User: The target is a Trm112 family protein.

Target sequence: MNSELLEIICCPETKQELLLAERDVVRKINRSIRDGAIKNRGGETVKERIDGGLIRKDGTVLYPIRKDIPILLIDESIKL

Starting nanobody, numbered sequentially along the chain: EVQLVESGGGLVQAGGSLRLSCVASGITINNGFYAWYRQPPGNERDWVATIHGSSIYYADSVKGRFTVSRDNAKNTLYLQMNSLEPEDTATYYCWDVIHLIWGQGTLVTVSS

In silico complex, binder last:
């Protein structure tokens, strides 16, 4: 993920800064996705793995990154 | 196993100061991703501050009064709270964003 892009993008809900998720967080999320154990904030079971994530600076919401594209939609986000 | 244990809470008069500690075990806290939260009585948890690597962020309500620091030798994260107000009364928690682990909390009561 380009660091210059991180300086421009923000949380669509709160406008707070977004931080790149650590590999361990991404791995844990993907394990839960594989087990069918995770719903997004829109209430749908997440079926597609993520390639990365952007975590709101308060540390409680993750926006998926898939194929280098950040998915900046509240309903697609994951509560941590 | 990874654990976070908060301490240092107590009763303090308005205008006073208090330093909270969050001791980590099972991990090294340097270059981590941690946050302080607080839960006022009867309310939701509110974000207080975040430390991510060398970057530190504060909620507007505490900026200028609270300071986050860490001591790598003691594997401890600190929250220095100055100019305390009754509205700062809450149970304070530390949150490890990488390991998705909350501490059990330490109660701070600020009296007028």
């Amino acid at each position: 993920m380009n660091s210059e892009l991180l300086e421009i993008i923000c949380c669509p809900e709160t406008k707070q800064e977004l931080l790149l998720a650590e590999r361990d967080v991404v791995r844990k999320i993907n394990r839960s996705i594989r087990d069918g154990a995770i719903k997004n904030r829109g209430g749908e079971t997440v079926k597609e793995r993520i390639d990365g994530g952007l975590i709101r600076k308060d540390g409680t919401v993750l926006y998926p990154i898939r194929k280098d594209i950040p998915i900046l939609l509240i309903d697609e986000s994951i509560k941590l | 196993e990874v654990q976070l244990v908060e301490s240092g809470g107590g009763l303090v008069q308005a205008g006073g100061s208090l330093r909270l500690s969050c001791v980590a075990s099972g991990i090294t806290i340097n270059n981590g991703f941690y946050a302080w939260y607080r839960q006022p009585p009867g309310n939701e948890r509110d974000w207080v501050a975040t430390i991510h690597g060398s970057s530190i962020y504060y909620a507007d309500s505490v900026k200028g009064r609270f300071t986050v620091s860490r001591d790598n030798a003691k594997n401890t994260l600190y929250l220095q709270m100055n100019s305390l107000e009754p509205e700062d009364t809450a149970t304070y928690y530390c949150w490890d964003v990488i390991h998705l682990i909350w501490g059990q909390g330490t109660l701070v009561t600020v009296s007028s």

Model: All structures and binding outcomes here are computed predictions, not measurements.

User: What does Leu100Phe, in the nanobody's CDR3, do in the first round?

Model: It is predicted to be damaging, so the starting design remains the current lead. Leu100 rests against the target's Leu80, whereas with phenylalanine the model cannot place the nanobody reliably. Both side chains are hydrophobic, which suggests that the shape of leucine suits this spot better than a rigid ring.

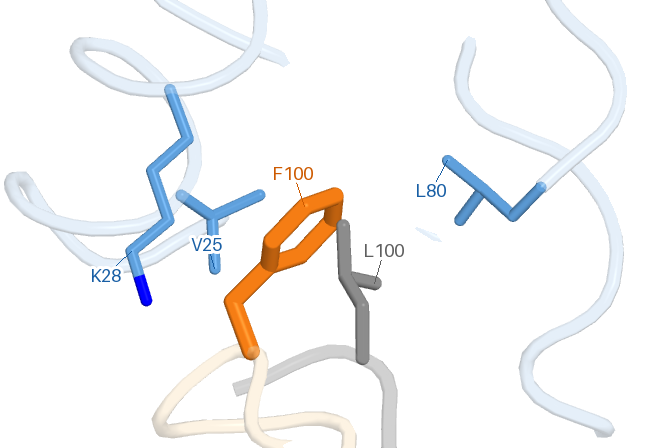
Leu100Phe, with the old side chain in gray, the new one in orange, and target residues Val25, Lys28 and Leu80 in blue. Dashes in these pictures mark polar contacts in a single prediction; some don't hold up in repeat predictions, and the text doesn't count them.

User: What about Trp95Gly, also in CDR3?

Model: Predicted affinity falls sharply. Trp95 hydrogen-bonds to the backbone of the target's Gly59 and lies against that residue and Leu80. The glycine variant has no dependable binding mode. Removing the side chain probably costs those contacts and may also loosen the base of the loop.

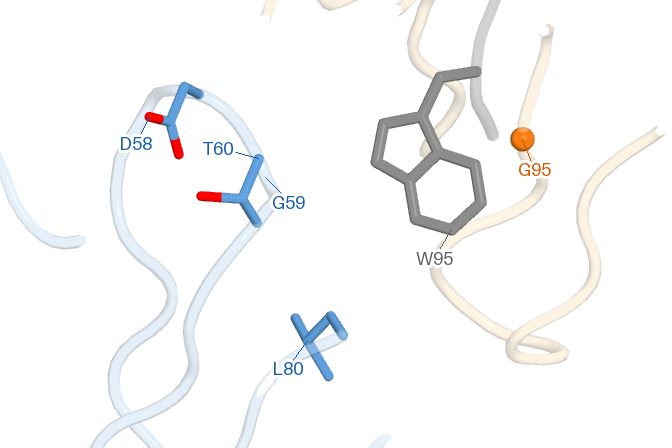
Trp95Gly beside target residues Asp58, Gly59, Thr60 and Leu80.

User: How does Ile98Lys fare in the same loop?

Model: It ranks lower than the current lead. Ile98 touches the target's Glu22, so a positive charge might seem a natural partner, but the lysine variant yields no trustworthy complex. The contacts do not explain why; a nearby acid is evidently no guarantee that lysine helps.

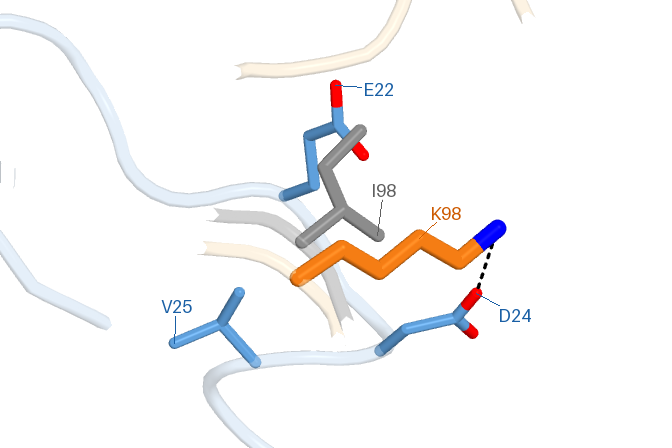
Ile98Lys with target residues Glu22, Asp24 and Val25.

User: And Tyr57Leu, in CDR2?

Model: This variant is less likely to bind, by the model. The nanobody's Tyr57 lies across the target's Glu17, Leu19 and Lys57, and with leucine the docking becomes uncertain. A broad aromatic ring may cover this partly charged, partly hydrophobic patch in a way that the shorter leucine cannot.

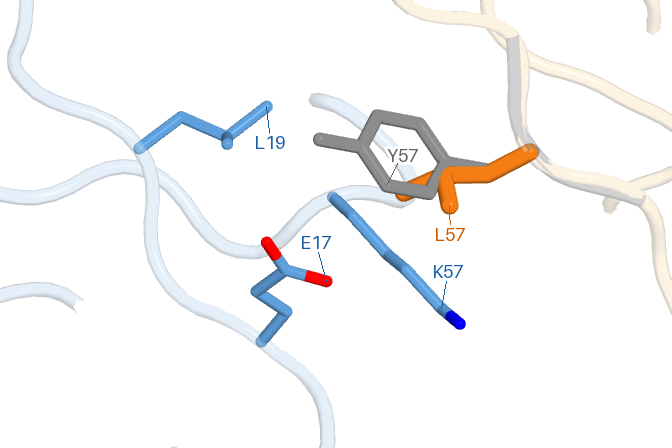
Tyr57Leu laid onto the earlier design's pose, with target residues Glu17, Leu19 and Lys57.

User: What happens with Tyr34Asn, in CDR1?

Model: It is predicted to be advantageous, and this variant becomes the current lead. Neither tyrosine nor asparagine makes a consistent contact with the target here, so the interface offers no direct explanation. An effect on the nanobody's own conformation is possible.

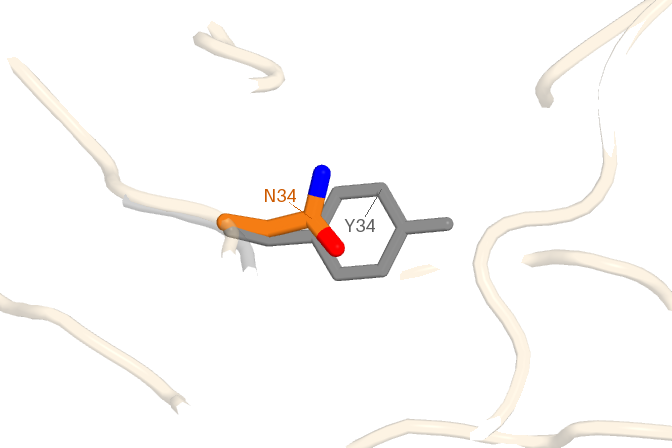
Tyr34Asn, with no target residue close enough to be drawn.

User: With Asn34 in place, what does Phe33Val do next door?

Model: It is predicted to destabilize the complex severely. In the current lead, Phe33 sits against the target's Leu19, Ile55 and Gly59; with valine, the model finds no convincing bound arrangement. Valine is still hydrophobic but is probably too short to span that patch.

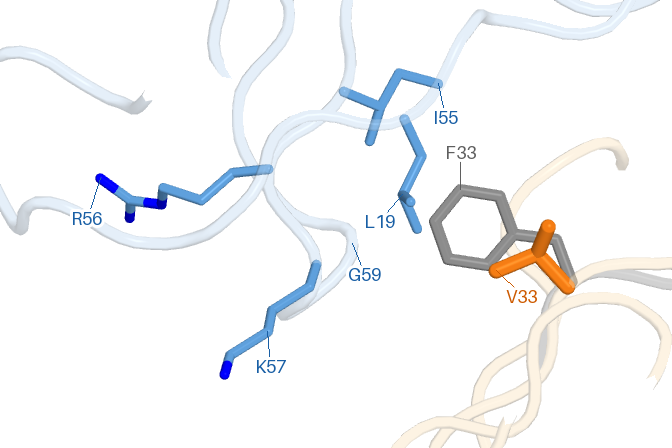
Phe33Val superimposed on the earlier design's pose, near target residues Leu19, Ile55 and Gly59.

User: Back in CDR3, how does Ile98Ser compare?

Model: It is predicted to be tolerated, ranking about level with the current lead, which keeps Ile98. Serine replaces isoleucine's packing against the target's Glu22 with a hydrogen bond to it. Elsewhere, the backbone of the nanobody's His99 gains a hydrogen bond to the target's Lys28, while framework Tyr37 loses touch with the target's Thr60. The gains and losses may simply cancel.

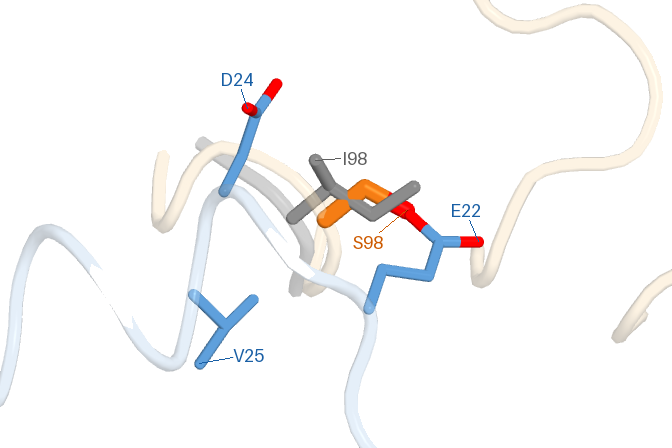
Ile98Ser alongside target residues Glu22, Asp24 and Val25.

User: What comes of Phe33His in CDR1?

Model: It ranks far lower. Phenylalanine's contacts with the target's Leu19, Ile55 and Gly59 give way to a complex that the model cannot settle. Histidine keeps a flat ring, but a smaller and more polar one, which probably makes a poor partner for leucine and isoleucine.

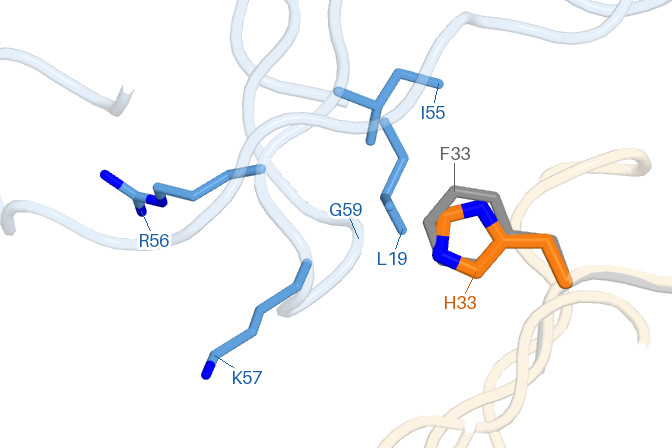
Phe33His facing target residues Leu19, Ile55 and Gly59.

User: And Phe33Trp at that position?

Model: Predicted affinity drops steeply, and Phe33 stays. Tryptophan gives no reliable fit in place of phenylalanine against the target's Leu19, Ile55 and Gly59, perhaps because its double ring is too bulky. Together with valine and histidine, it suggests that this patch is selective for both size and nonpolar character.

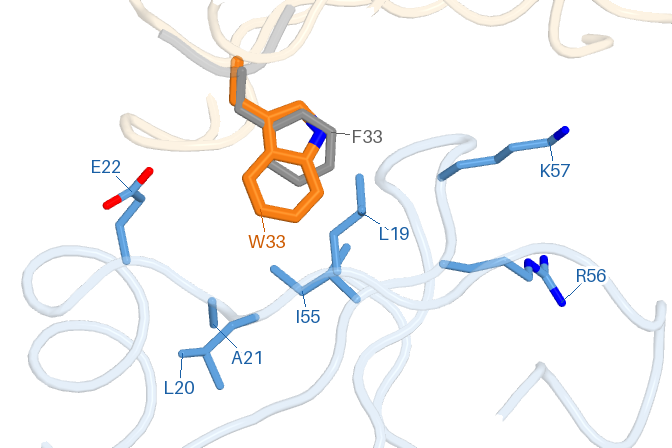
Phe33Trp among target residues including Leu19, Glu22 and Ile55.

User: How does a round with His52Tyr, in CDR2, turn out?

Model: The mutation is predicted to be damaging and is not kept. His52 leans on the target's Leu19, and tyrosine preserves that contact while adding a hydrogen bond to the backbone of the target's Leu20. These contacts do not account for the decline, and they show that an extra hydrogen bond need not improve a design.

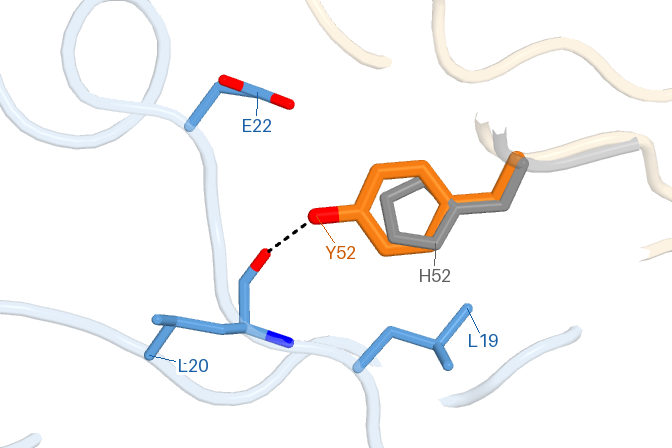
His52Tyr next to target residues Leu19, Leu20 and Glu22.

User: What does Trp95Lys do in CDR3?

Model: Predicted affinity rises, and Lys95 joins Asn34 in the current lead. Tryptophan lies against the target's Gly59 and Leu80 but hydrogen-bonds only to the backbone of Gly59; lysine hydrogen-bonds to the backbones of both. Its flexible chain ends in an amino group well suited to backbone oxygens. Given the result with glycine, what matters here seems to be a hydrogen-bond donor with enough reach, more than aromatic bulk.

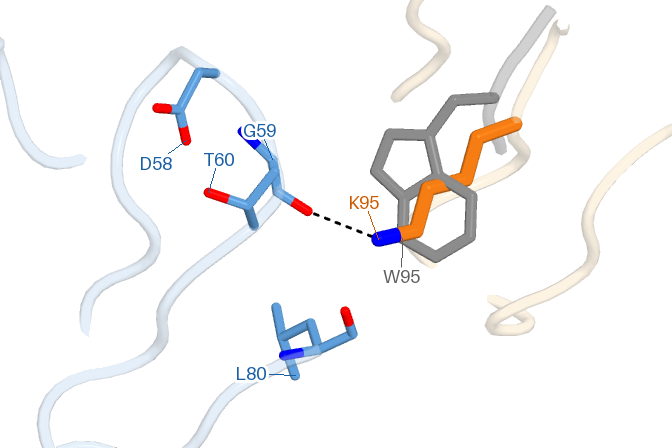
Trp95Lys with target residues Asp58, Gly59, Thr60 and Leu80.

User: What is the effect of Thr50Ile, in CDR2?

Model: By the model, the nanobody becomes much less likely to bind. Thr50 hydrogen-bonds to the backbone of the target's Lys57, and the isoleucine variant has no well-defined placement. Isoleucine is branched like threonine but larger and without the hydroxyl, so it probably leaves a polar backbone group without its partner.

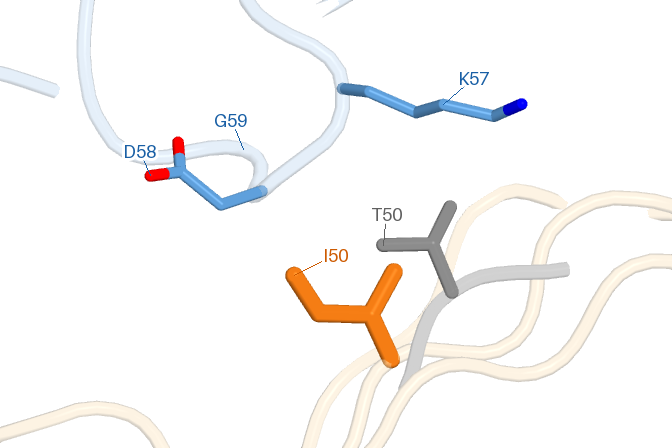
Thr50Ile near target residues Lys57, Asp58 and Gly59.

User: And Ile98Pro, in CDR3?

Model: It ranks lower than the current lead. Like isoleucine, proline touches the target's Glu22, and it adds a backbone-to-backbone hydrogen bond with the target's Val25. The nanobody's His99 also gains a hydrogen bond to the target's Asp24, but His52 in CDR2 loses one to Glu22. That loss, or the constraint proline puts on the loop, may outweigh the new bonds.

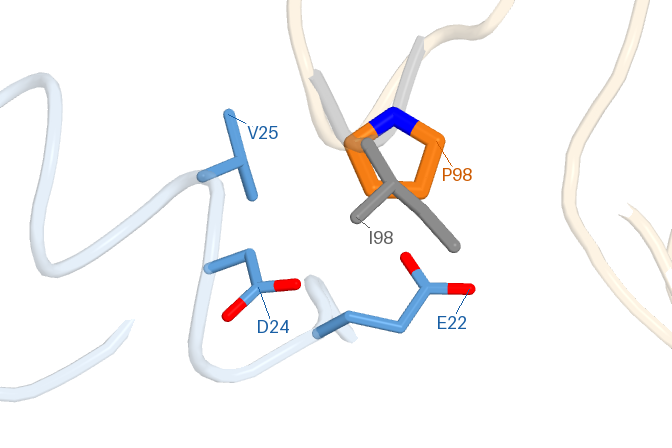
Ile98Pro beside target residues Glu22, Asp24 and Val25.

User: Further along that loop, what about Leu100His?

Model: It is predicted to be highly damaging. In the current lead, Leu100 nestles against the target's Val25, Lys28 and Leu80, while histidine leaves the binding mode unresolved. Since phenylalanine also ranks below leucine, this largely hydrophobic surface may prefer an aliphatic side chain to a ring, with histidine's polarity a possible further cost.

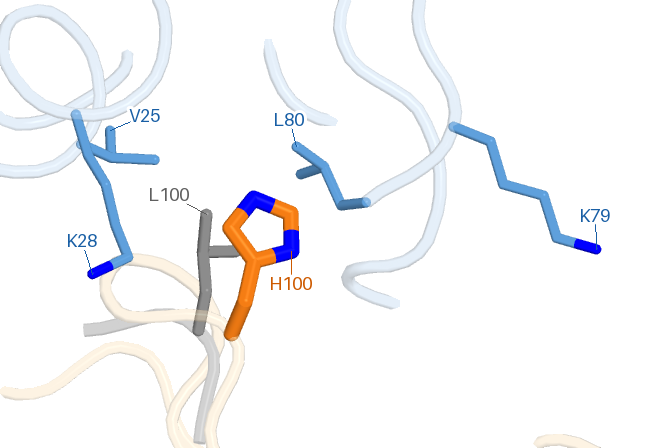
Leu100His overlaid on the earlier design's pose, with target residues Val25, Lys28, Lys79 and Leu80.

User: How does Gly53Arg fare in CDR2?

Model: It is predicted to stabilize the complex and is carried into the current lead. Gly53 has no lasting contact with the target, whereas arginine forms a salt bridge with the target's Glu22. The long, positively charged side chain probably helps by reaching that acid from a position with no existing contact to sacrifice.

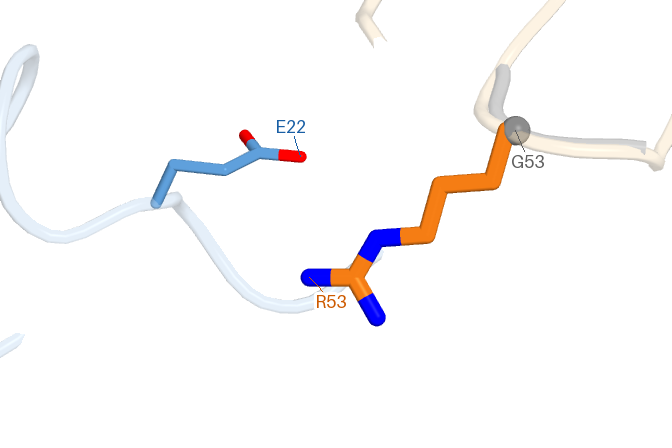
Gly53Arg and the target's Glu22.

User: What does Thr50Asn do in the same loop?

Model: Predicted affinity falls a long way, so Thr50 is retained. Threonine hydrogen-bonds to the backbone of the target's Lys57, but with asparagine no credible complex emerges. Asparagine can form hydrogen bonds too, so polarity alone seems insufficient. Taken with isoleucine, this points to a need for a compact side chain with a precisely placed hydroxyl.

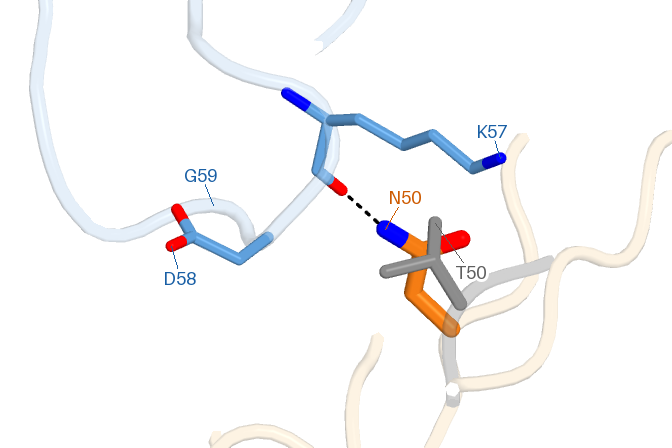
Thr50Asn alongside target residues Lys57, Asp58 and Gly59.

User: Which design ranks highest overall?

Model: The Tyr34Asn/Gly53Arg/Trp95Lys nanobody, which ranks far above the starting design and has a confidently predicted interface.

Its sequence is: EVQLVESGGGLVQAGGSLRLSCVASGITINNGFNAWYRQPPGNERDWVATIHRSSIYYADSVKGRFTVSRDNAKNTLYLQMNSLEPEDTATYYCKDVIHLIWGQGTLVTVSS

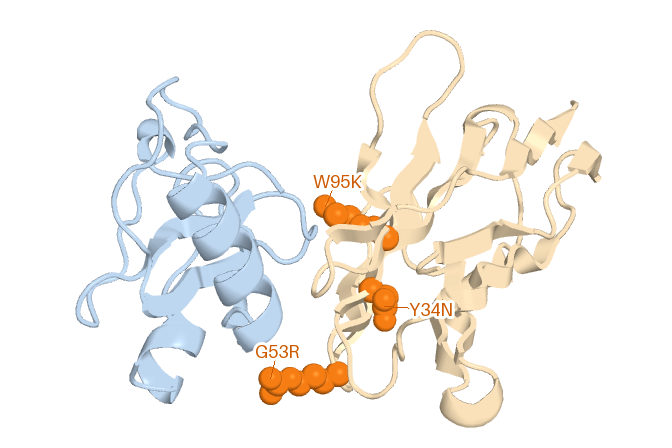
The whole final complex, with the target in pale blue, the nanobody in pale orange, and the side chains changed by Tyr34Asn/Gly53Arg/Trp95Lys as orange spheres.

User: What does this target want from a binder?

Model: The predictions favor closely fitted hydrophobic side chains at two sites: Phe33 against the target's Leu19, Ile55 and Gly59, and Leu100 against its Val25 and Leu80. They also favor the nanobody's aromatic Tyr57, which covers the target's Glu17, Leu19 and Lys57 and, in the final design, hydrogen-bonds to Glu17.

They favor hydrogen bonds to the target's backbone as well, from the compact Thr50 to its Lys57 and from the long Lys95 to its Gly59 and Leu80. The nanobody's Tyr37, Trp47 and Val97 also engage the target's stretch from Ile55 to Thr60, though no mutation tests them.

Around the target's Glu22, the preferred nanobody residues are Arg53 for a salt bridge, His52 for a hydrogen bond, and either isoleucine or serine at position 98. Asn34 is favored too, for reasons the contacts do not reveal.

In the binder, the predictions argue against making Phe33 smaller, larger or more polar, putting a ring at position 100, giving up the hydroxyl of Thr50, or stripping the side chain from position 95. Leucine at 57, tyrosine at 52, and lysine or proline at 98 are also disfavored, even where they bring a new hydrogen bond or a seemingly complementary charge.